Researcher: The target is a CoA-binding protein from bacteria.
Target sequence: MYTLPDKEVRKRILEEAKTIAVVGLSANPERTSHMIAKALQQNGYRIIPVNPMLTEPVLGEQPYASLEDIPEAVDIVDVFRRSEYTPEIAKQAVKIKAKVLWLQEGVYNEEAYEYASKHGLTVIMDHCIKVDHALLVKKGAQ
Starting binder, the first reference: DVVPKLSFTPKPKDAEKAIEKVAKESPKAGRALERAVRTVREFAKDPENVTIKVNILKSGKFIPSASFTTEDGREFDYGELFGDFGNFYDEDV

Computed backbone of the complex, before any changes:
Amino acid sequence: MYTLPDKEVRKRILEEAKTIAVVGLSANPERTSHMIAKALQQNGYRIIPVNPMLTEPVLGEQPYASLEDIPEAVDIVDVFRRSEYTPEIAKQAVKIKAKVLWLQEGVYNEEAYEYASKHGLTVIMDHCIKVDHALLVKKGAQ
Amino acid sequence: DVVPKLSFTPKPKDAEKAIEKVAKESPKAGRALERAVRTVREFAKDPENVTIKVNILKSGKFIPSASFTTEDGREFDYGELFGDFGNFYDEDV
Repeated sequence: MYTLPDKEVRKRILEEAKTIAVVGLSANPERTSHMIAKALQQNGYRIIPVNPMLTEPVLGEQPYASLEDIPEAVDIVDVFRRSEYTPEIAKQAVKIKAKVLWLQEGVYNEEAYEYASKHGLTVIMDHCIKVDHALLVKKGAQ
Repeated sequence: DVVPKLSFTPKPKDAEKAIEKVAKESPKAGRALERAVRTVREFAKDPENVTIKVNILKSGKFIPSASFTTEDGREFDYGELFGDFGNFYDEDV
């Protein structure tokens, strides 16, 4: 059964991560996924957009259609997709050996949790990474 | 632009009543208020002395806010982290 990892675990995740793949990142700067990805980028994280509908760079970064297309290591998979799509995203996150599966507010799936956690990922669900970063991490650390 | 509509503390019974009242008017706002209560409870140095407010923007949107001191002594205003109420996903993907 899922429980939110405690704040010391979430703090360490955010302090140690360098690369965040943002699944469902929108090119529209008025969308929540874009605003949060921009805030993470401004805090020093390398943002990798993952969205098959993207054809041009977003936030200055090359997009990929899926997690499996990413040619570099990914620390956090940050998900802005409907909960029903997250079991497949969890499988991809495991396959690319990401460390953390982070499902944003309103995104919750027990199957995705069970799969990713069984394979060694830390899972955070229904929780905003930007709020956690503001509360847990000093600005400018990266 | 912001007018306080409801104020309460994060004590369990007070928070439960406030969340239910707001959720009857806007389920999205009720869920956002629940998250705000969770944030205050988890991070505030003295959560039972924090006042959580529900504000109404000119648009009619309900916005939770709270100001509190964190356990490590920083002052924090939850309202500055306003995101969209509800789900954080994009149907365009």
The structures and the shifts in binding discussed here are all a computational model's predictions; none of them has been observed in an experiment.

Researcher: The first candidate carries three mutations in the binder: R to Y at position 35, F to Y at position 85 and V to A at position 93. Does predicted binding to the target go down?

Modeller: No, it stays level in the prediction, so the reference is unchanged. On helix 2, R35 forms salt bridges with the target's E105 and D126. Y35 gives those up, packs against E105, H127, C128 and V131, and its side chain hydrogen-bonds to the backbone of C128. In the C-terminal loop, A93 loses V93's packing on G24, N51 and R81. Position 85 has no steady contact either way. My inference is that the tyrosine's new contacts roughly pay for the lost charge pairs and the smaller side chain at 93.

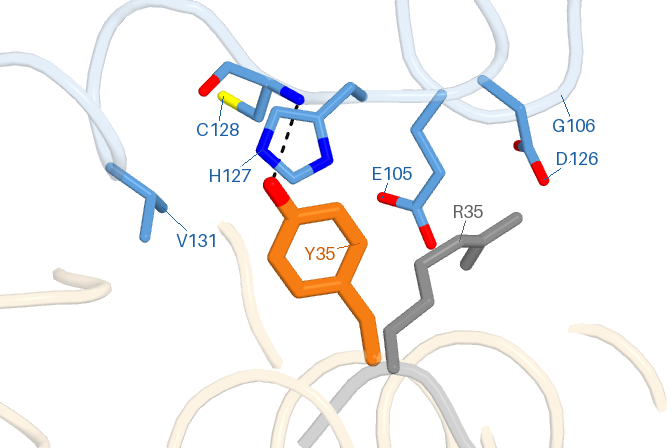
R to Y at position 35, old side chain gray and new one orange, with the target's E105, G106, D126, H127, C128 and V131 in blue. Only one of the repeated predictions is pictured each time, with dashes for its possible hydrogen bonds; the discussion ignores those that don't recur across predictions.

Researcher: Good or bad for predicted binding: F to I at position 43, E to Y at position 91 and D to E at position 92?

Modeller: Bad, according to the model, and the reference stays. F43, on helix 2, packs on the target's K7, L135 and L136; I43 keeps only L135. In the C-terminal loop, E91 loses its salt bridge with R82, and Y91 makes only slight contact with T32 and R81. E92 does gain a hydrogen bond to N51. The binder also shifts its pose, and R38 loses its hydrogen bond to the backbone of D126. A likely factor is that isoleucine lacks the flat aromatic ring that covers K7 and the leucines, but the three mutations can't be separated.

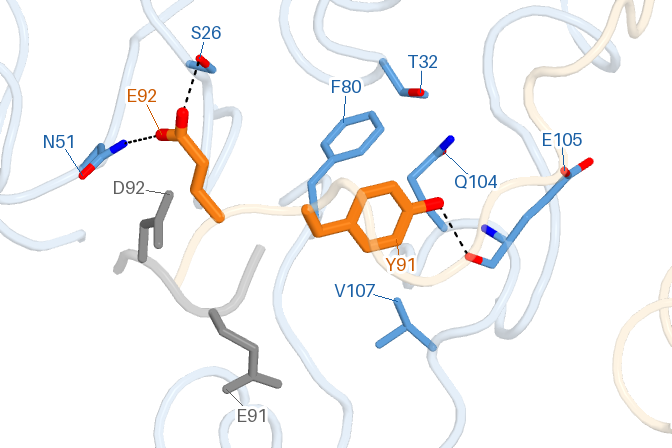
E to Y at position 91 and D to E at position 92, with the target's S26, T32, N51, F80, Q104, E105 and V107.

Researcher: Next, E to Y at position 42, R to F at position 74 and Y to F at position 78. Would this variant be predicted to bind weaker than the reference, or stronger?

Modeller: Much weaker, most likely, so it is dropped. In the reference, E42 on helix 2 packs on the target's K7, bonds to it through its backbone, and forms a salt bridge with R10. R74, on strand 5, reaches the backbone of L135 with its side chain, while Y78 only grazes V131. For the variant, the model settles on no pose it can trust, so the new contacts can't be read. I would infer that losing the negative charge beside K7 and R10 hurts, since tyrosine can't replace it.

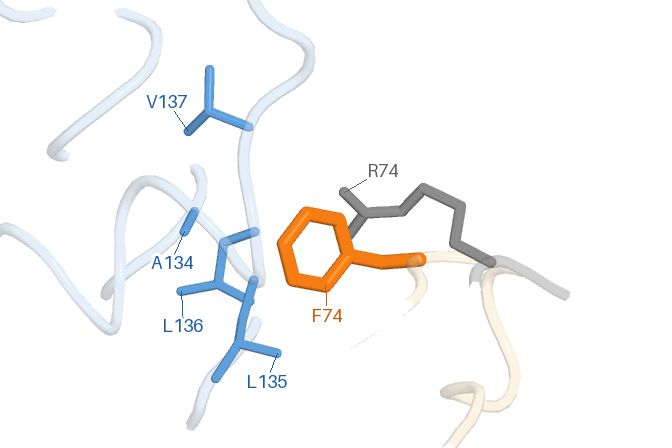
R to F at position 74, with the target's A134, L135, L136 and V137.

Researcher: Explain how F to H at position 43, F to Q at position 88 and E to F at position 91 change predicted binding.

Modeller: They leave it about as it is in the model, and the reference stays. H43 still packs on L135 and L136 but loses K7. In the C-terminal loop, F88 packs on T32, I36, F80, Q104 and E105, and Q88 keeps none of that. F91 swaps the salt bridge with R82 for packing on V23, G24, N51, P52 and R81. The pose shifts as well, with R35 now packing on D126. The broad new contact of F91 may offset what position 88 loses.

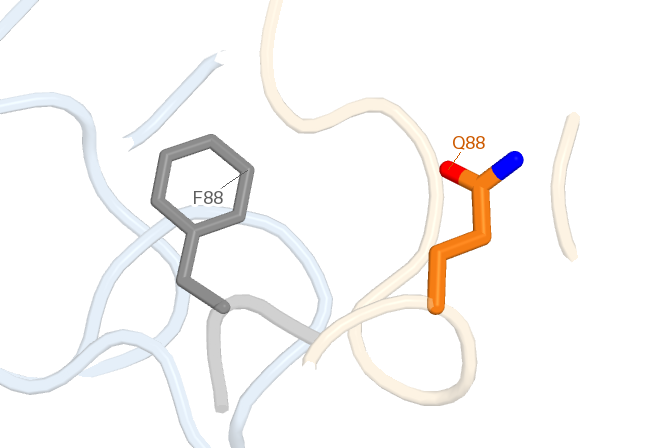
F to Q at position 88, where no target residue lies close enough to be drawn.

Researcher: And R to K at position 74, F to Y at position 76 and F to N at position 88: does this variant lose or gain predicted affinity relative to the reference?

Modeller: Neither; the model puts it about level, and nothing is carried forward. K74 makes no steady contact, so the bond from R74 to the backbone of L135 is gone. Y76, on strand 5, still packs on L135 but no longer on A134. N88 only brushes T32 and E105. The contact list alone would suggest a loss, and it doesn't explain why there is none. One inference is that Y76 keeps the aromatic ring against L135.

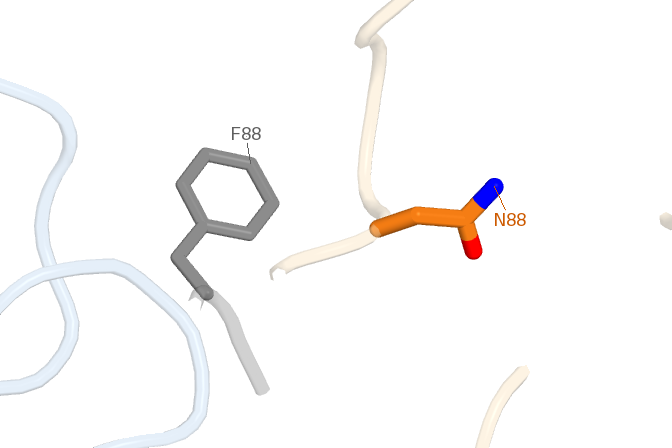
F to N at position 88, with no target residue near enough to be shown.

Researcher: Back to the starting binder with R to Y at position 35, A to M at position 66 and V to A at position 93. Does predicted binding go down?

Modeller: No, it goes up in the prediction, and this variant becomes the new reference, with Y35, M66 and A93 carried forward. Y35 packs on H127, C128 and V131 and bonds to the backbone of C128. R38, one turn along helix 2, now forms a salt bridge with D126, which R35 used to hold. A93 again loses its contacts, and position 66, in a loop, touches nothing before or after. Since Y35 and A93 were also in the first candidate, which came out level, they can't simply be given the credit. How M66 might help isn't visible in the contacts.

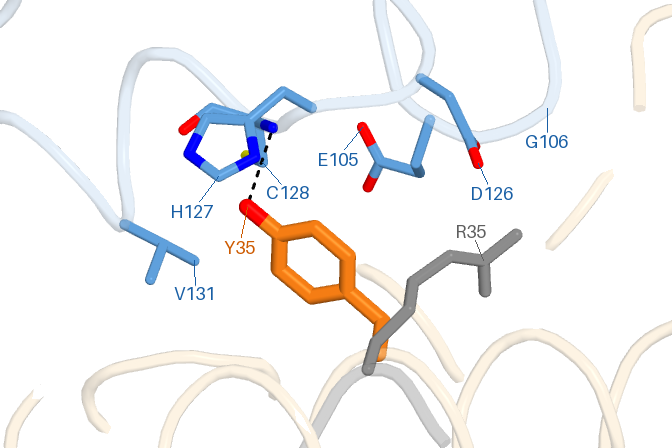
R to Y at position 35, with the target's E105, G106, D126, H127, C128 and V131.

Researcher: Good or bad for predicted binding: Y to R at position 35, F to H at position 43 and E to D at position 48?

Modeller: Bad, and by a large predicted margin; the reference stays. R35 returns to its salt bridges with E105 and D126, but the contacts with H127, C128 and V131 vanish, and so does R38's salt bridge with D126. H43 loses K7 while keeping L135 and L136. Position 48, in a loop, has no steady contact either way. An inference is that arginine at 35 competes with R38 for the same negative charge and leaves C128 and V131 uncovered.

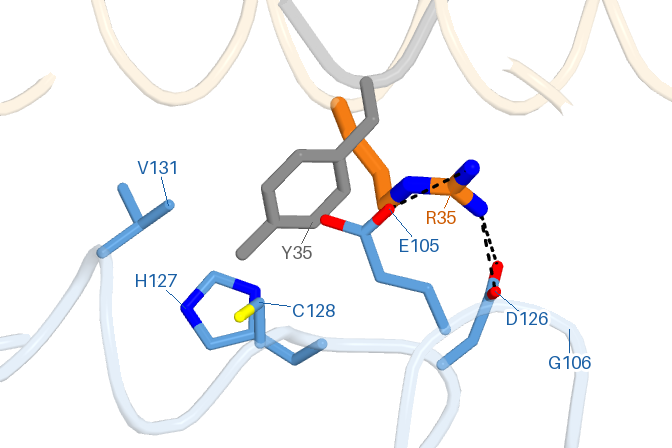
Y to R at position 35, with the target's E105, G106, D126, H127, C128 and V131.

Researcher: Now E to D at position 42, R to Y at position 74 and F to K at position 88. Is it predicted to bind weaker than the reference, or stronger?

Modeller: Far weaker, most likely, and it is dropped. D42 barely reaches K7 and loses R10. Y74 packs on K139 instead of bonding to the backbone of A134 and L135. K88 makes only slight contact with E105 and G106. The pose shifts, and R38 loses its hold on D126, although Y89 now packs on R82 and D90 bonds to S26. Aspartate keeps the negative charge but is shorter than glutamate, which may be why it falls short of R10.

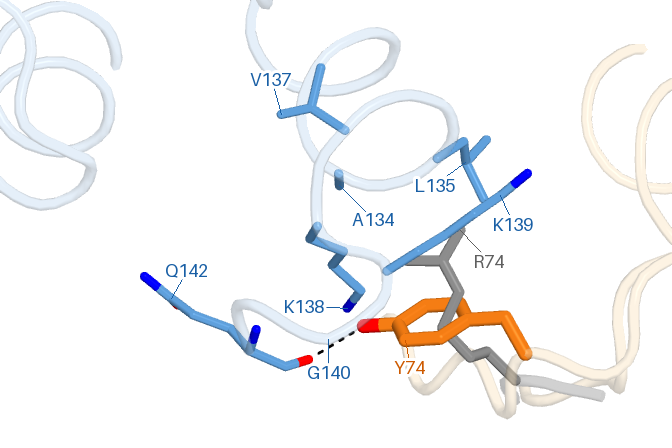
R to Y at position 74, with the target's A134, L135, V137, K138, K139, G140 and Q142.

Researcher: Explain how E to R at position 42, F to Y at position 43 and E to S at position 91 change predicted binding.

Modeller: They erode it badly in the model, so the reference stays. R42 leaves K7 and R10 and packs on H127. Y43 gains hydrogen bonds to R10, H127 and D132, but keeps packing only on L135. S91 loses a contact with R82 that was already faint. Y35 also loses H127 and its bond to C128. The plainest inference is charge: an arginine at 42 would sit beside the target's own K7 and R10, and like charges repel.

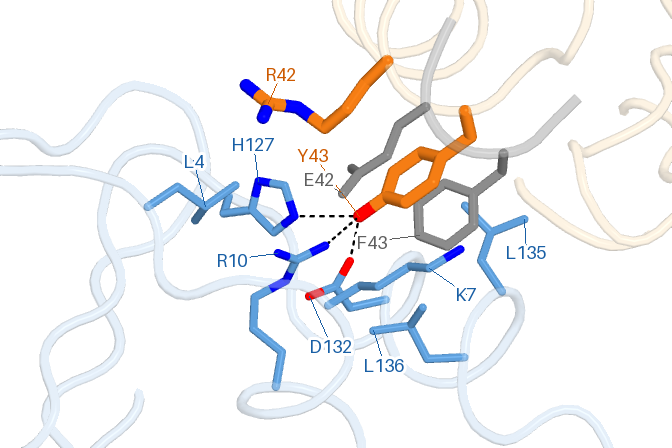
F to Y at position 43 and E to R at position 42, with the target's L4, K7, R10, H127, D132, L135 and L136.

Researcher: With Y to F at position 35, F to M at position 76 and Y to R at position 89, does the variant lose or gain predicted affinity?

Modeller: It loses affinity in the prediction, and nothing is carried forward. F35 still packs on H127, C128 and V131 and adds E105, but its bond to the backbone of C128 is gone. M76 keeps L135 and loses A134. Position 89, in the C-terminal loop, has no steady contact before or after. Phenylalanine lacks tyrosine's hydroxyl, so the missing hydrogen bond is a plausible part of the loss, though M76 may share in it.

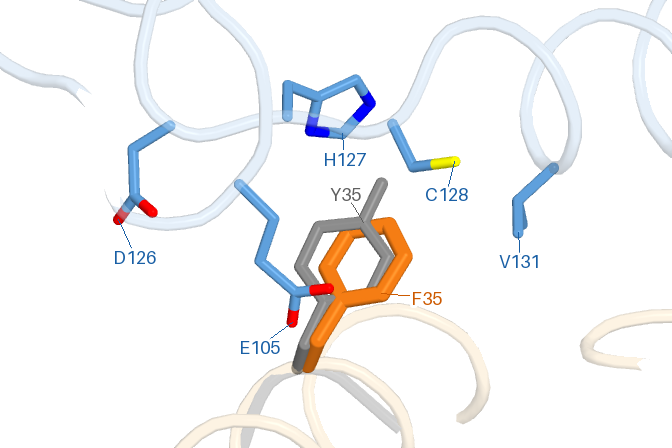
Y to F at position 35, with the target's E105, D126, H127, C128 and V131.

Researcher: Next, P to L at position 4, F to Y at position 85 and E to P at position 91. Does predicted binding go down?

Modeller: No, it goes up, by the model's estimate. This is the new reference, and L4, Y85 and P91 are carried forward. Oddly, none of the three new side chains has a steady contact with the target. F85 had packed on C128, and E91 had only grazed R82. Elsewhere, D72 gains a salt bridge with K138 and Y89 packs on R82, while R38 loses its bond to the backbone of D126. The contacts don't explain the gain well, and no single mutation can be credited.

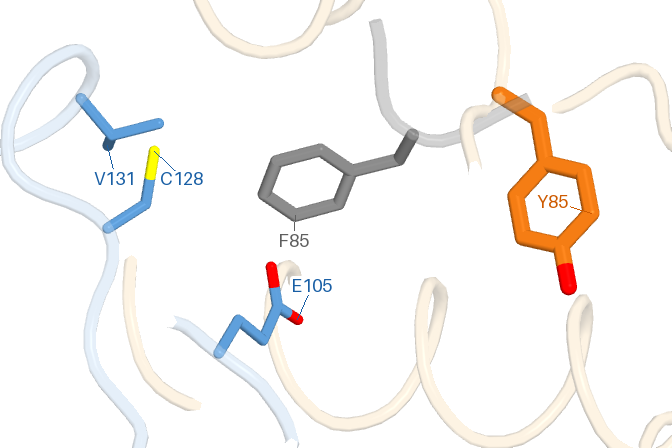
F to Y at position 85, with the target's E105, C128 and V131.

Researcher: Good or bad for predicted binding: R to N at position 38, R to Y at position 74 and N to D at position 87?

Modeller: Bad, with a large predicted loss; the reference stays. N38 drops the salt bridge with D126 and finds nothing steady in its place. Y74 again packs on K139 and loses the backbone of A134 and L135. D87 gains a backbone hydrogen bond to T32. E42 stops packing on K7, and D72 loses K138. Asparagine is shorter and uncharged, so it can't replace arginine's pairing with D126, which I take as a likely contributor.

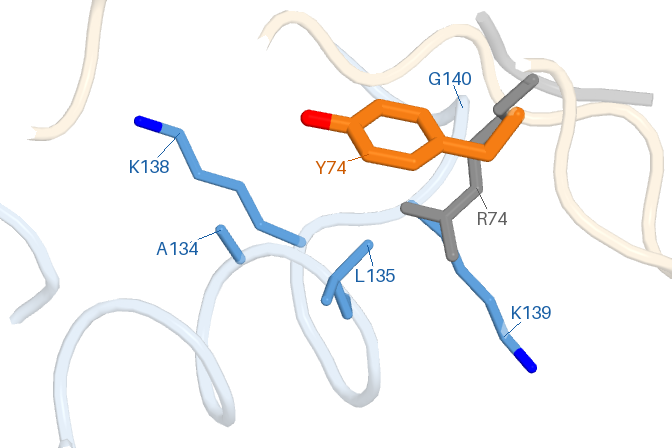
R to Y at position 74, with the target's A134, L135, K138, K139 and G140.

Researcher: How about F to I at position 43, E to P at position 80 and D to N at position 90? Weaker than the reference in the prediction, or stronger?

Modeller: Much weaker, most likely, and it is set aside. I43 keeps K7 and L135 but loses L136. On helix 3, E80 bonds to K130 through its backbone, and P80 doesn't; the neighbouring L81 loses its own backbone bond to K130. In the C-terminal loop, N90 loses the salt bridge with R31 and the hydrogen bond to S33. Proline restricts the backbone and limits its hydrogen bonding, so I suspect position 80, but the other two mutations also cost contacts.

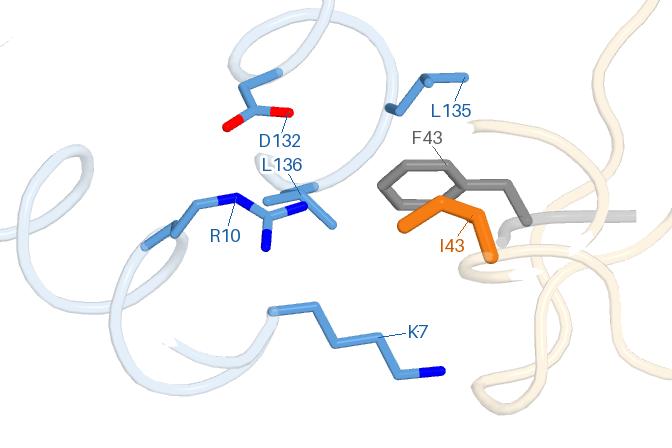
F to I at position 43, with the target's K7, R10, D132, L135 and L136.

Researcher: Explain how Y to R at position 35, K to R at position 53 and E to K at position 71 change predicted binding.

Modeller: They erode it severely in the model, and the reference stays. R35 holds E105 by a salt bridge but loses H127, C128 and V131, and R38 again loses D126. K71, in a loop, places a positive charge close to the target's K7. Position 53, on strand 2, has no steady contact either way. Repulsion between K71 and K7 is a reasonable inference, alongside the lost tyrosine contacts.

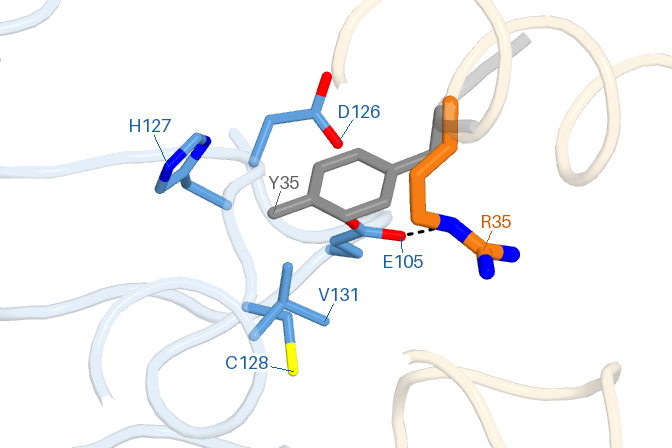
Y to R at position 35, with the target's E105, D126, H127, C128 and V131.

Researcher: For T to P at position 39, D to N at position 72 and E to V at position 80, is affinity predicted to be lost or gained?

Modeller: Neither; it comes out about level, and the reference stays. P39, on helix 2, packs on V131, where T39 made only slight contact. N72 loses the salt bridge with K138. V80 keeps the backbone bond to K130. Y35 turns from H127 and C128 towards D126 and the backbone of G106. Because a backbone bond doesn't depend directly on the side chain, valine can plausibly stand in for glutamate at 80.

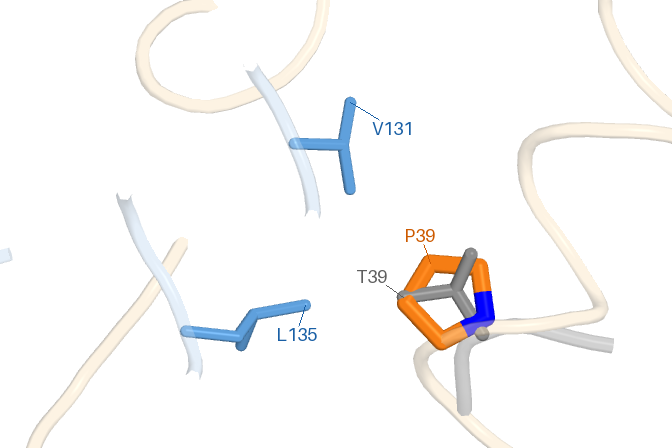
T to P at position 39, with the target's V131 and L135.

Researcher: Now A to S at position 32, E to Q at position 80 and F to Q at position 82. Does predicted binding go down?

Modeller: Yes, it goes down a long way in the prediction, so nothing is carried forward. Q80 loses the backbone bond to K130. Q82, also on helix 3, still packs on V131 as F82 did, but L81 stops packing on L135. Position 32 touches nothing steadily before or after. I would infer that a polar glutamine is a poorer partner for the greasy V131 than phenylalanine, even though the contact remains.

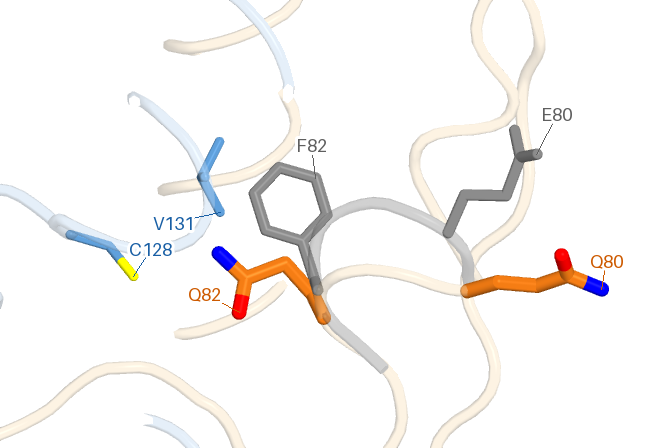
F to Q at position 82 and E to Q at position 80, with the target's C128 and V131.

Researcher: Good or bad for predicted binding: F to Y at position 43, F to I at position 76 and Y to H at position 89?

Modeller: Bad, by a wide predicted margin; the reference stays. Y43 looks fine on paper: it keeps K7, L135 and L136 and adds hydrogen bonds to R10 and D132. I76 loses A134 and keeps L135. H89 gives up R82 and G106 for a slight touch on T32, and D72 loses its salt bridge with K138. The smaller, non-aromatic side chain at 76 may contribute, but the contacts don't fully account for so large a drop.

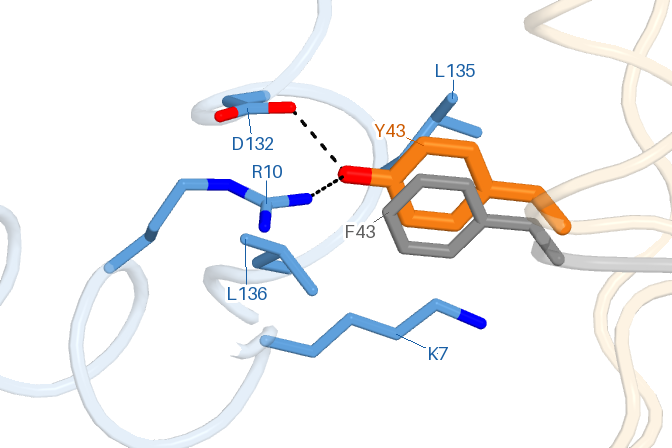
F to Y at position 43, with the target's K7, R10, D132, L135 and L136.

Researcher: And F to Y at position 76, P to Y at position 91 and D to N at position 92? Weaker in the prediction, or stronger?

Modeller: Probably neither; the model has it roughly equal, and the reference stays. Y91 packs on T32, F80, R81 and Q104 and bonds to the backbone of E105, where P91 touched nothing. Y76 keeps L135 and trades its packing on A134 for a bond to that residue's backbone. N92 only brushes R31 and R82. Against this, R74 loses its bonds to the backbone of A134 and L135, and Y89 loses R82. The gains and losses seem to cancel.

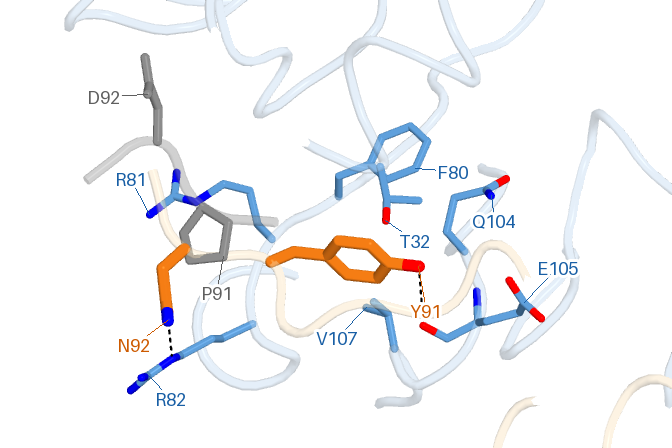
P to Y at position 91 and D to N at position 92, with the target's T32, F80, R81, R82, Q104, E105 and V107.

Researcher: Which design is the overall best?

Modeller: The current reference, which is predicted to bind far better than the starting binder. It differs by L4, Y35, M66, Y85, P91 and A93.
Final sequence: DVVLKLSFTPKPKDAEKAIEKVAKESPKAGRALEYAVRTVREFAKDPENVTIKVNILKSGKFIPSMSFTTEDGREFDYGELFGDYGNFYDPDA

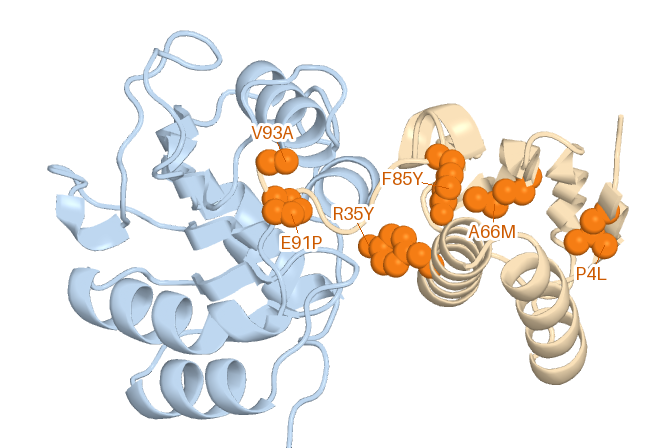
The whole final complex, target pale blue and binder pale orange, with the side chains that differ from the starting binder as orange spheres.

Researcher: So what does this target want from a binder?

Modeller: The predictions favor a binder whose helix 2 carries much of the interface. Position 35 wants a tyrosine, to cover H127, C128 and V131 and bond to the backbone of C128; phenylalanine and arginine there appear only in weaker candidates. Position 38 wants an arginine for D126. Position 42 wants a glutamate facing K7 and R10: tyrosine, aspartate and arginine all come with large losses, though always alongside other mutations. Position 43 favors phenylalanine against K7, L135 and L136. Histidine is level once and far worse once, and extra hydrogen bonds from tyrosine don't rescue the candidates that carry it.

On strand 5, position 76 wants an aromatic ring over L135; tyrosine holds level twice, while methionine and isoleucine come with losses. Position 74 suits a long, positively charged side chain: lysine is tolerated, but phenylalanine and tyrosine appear only in much weaker candidates. On helix 3, position 80 needs its backbone bond to K130 more than any particular side chain, and position 82 favors a greasy ring on V131.

The C-terminal loop is more forgiving. Position 88 accepts glutamine or asparagine, and position 91 needs no charge. D90, which pairs with R31, is probably worth keeping, though it was changed only once, in company. What to avoid is positive charge near K7 and R10, including at position 71, and proline at 80. And a longer list of contacts doesn't guarantee stronger predicted binding.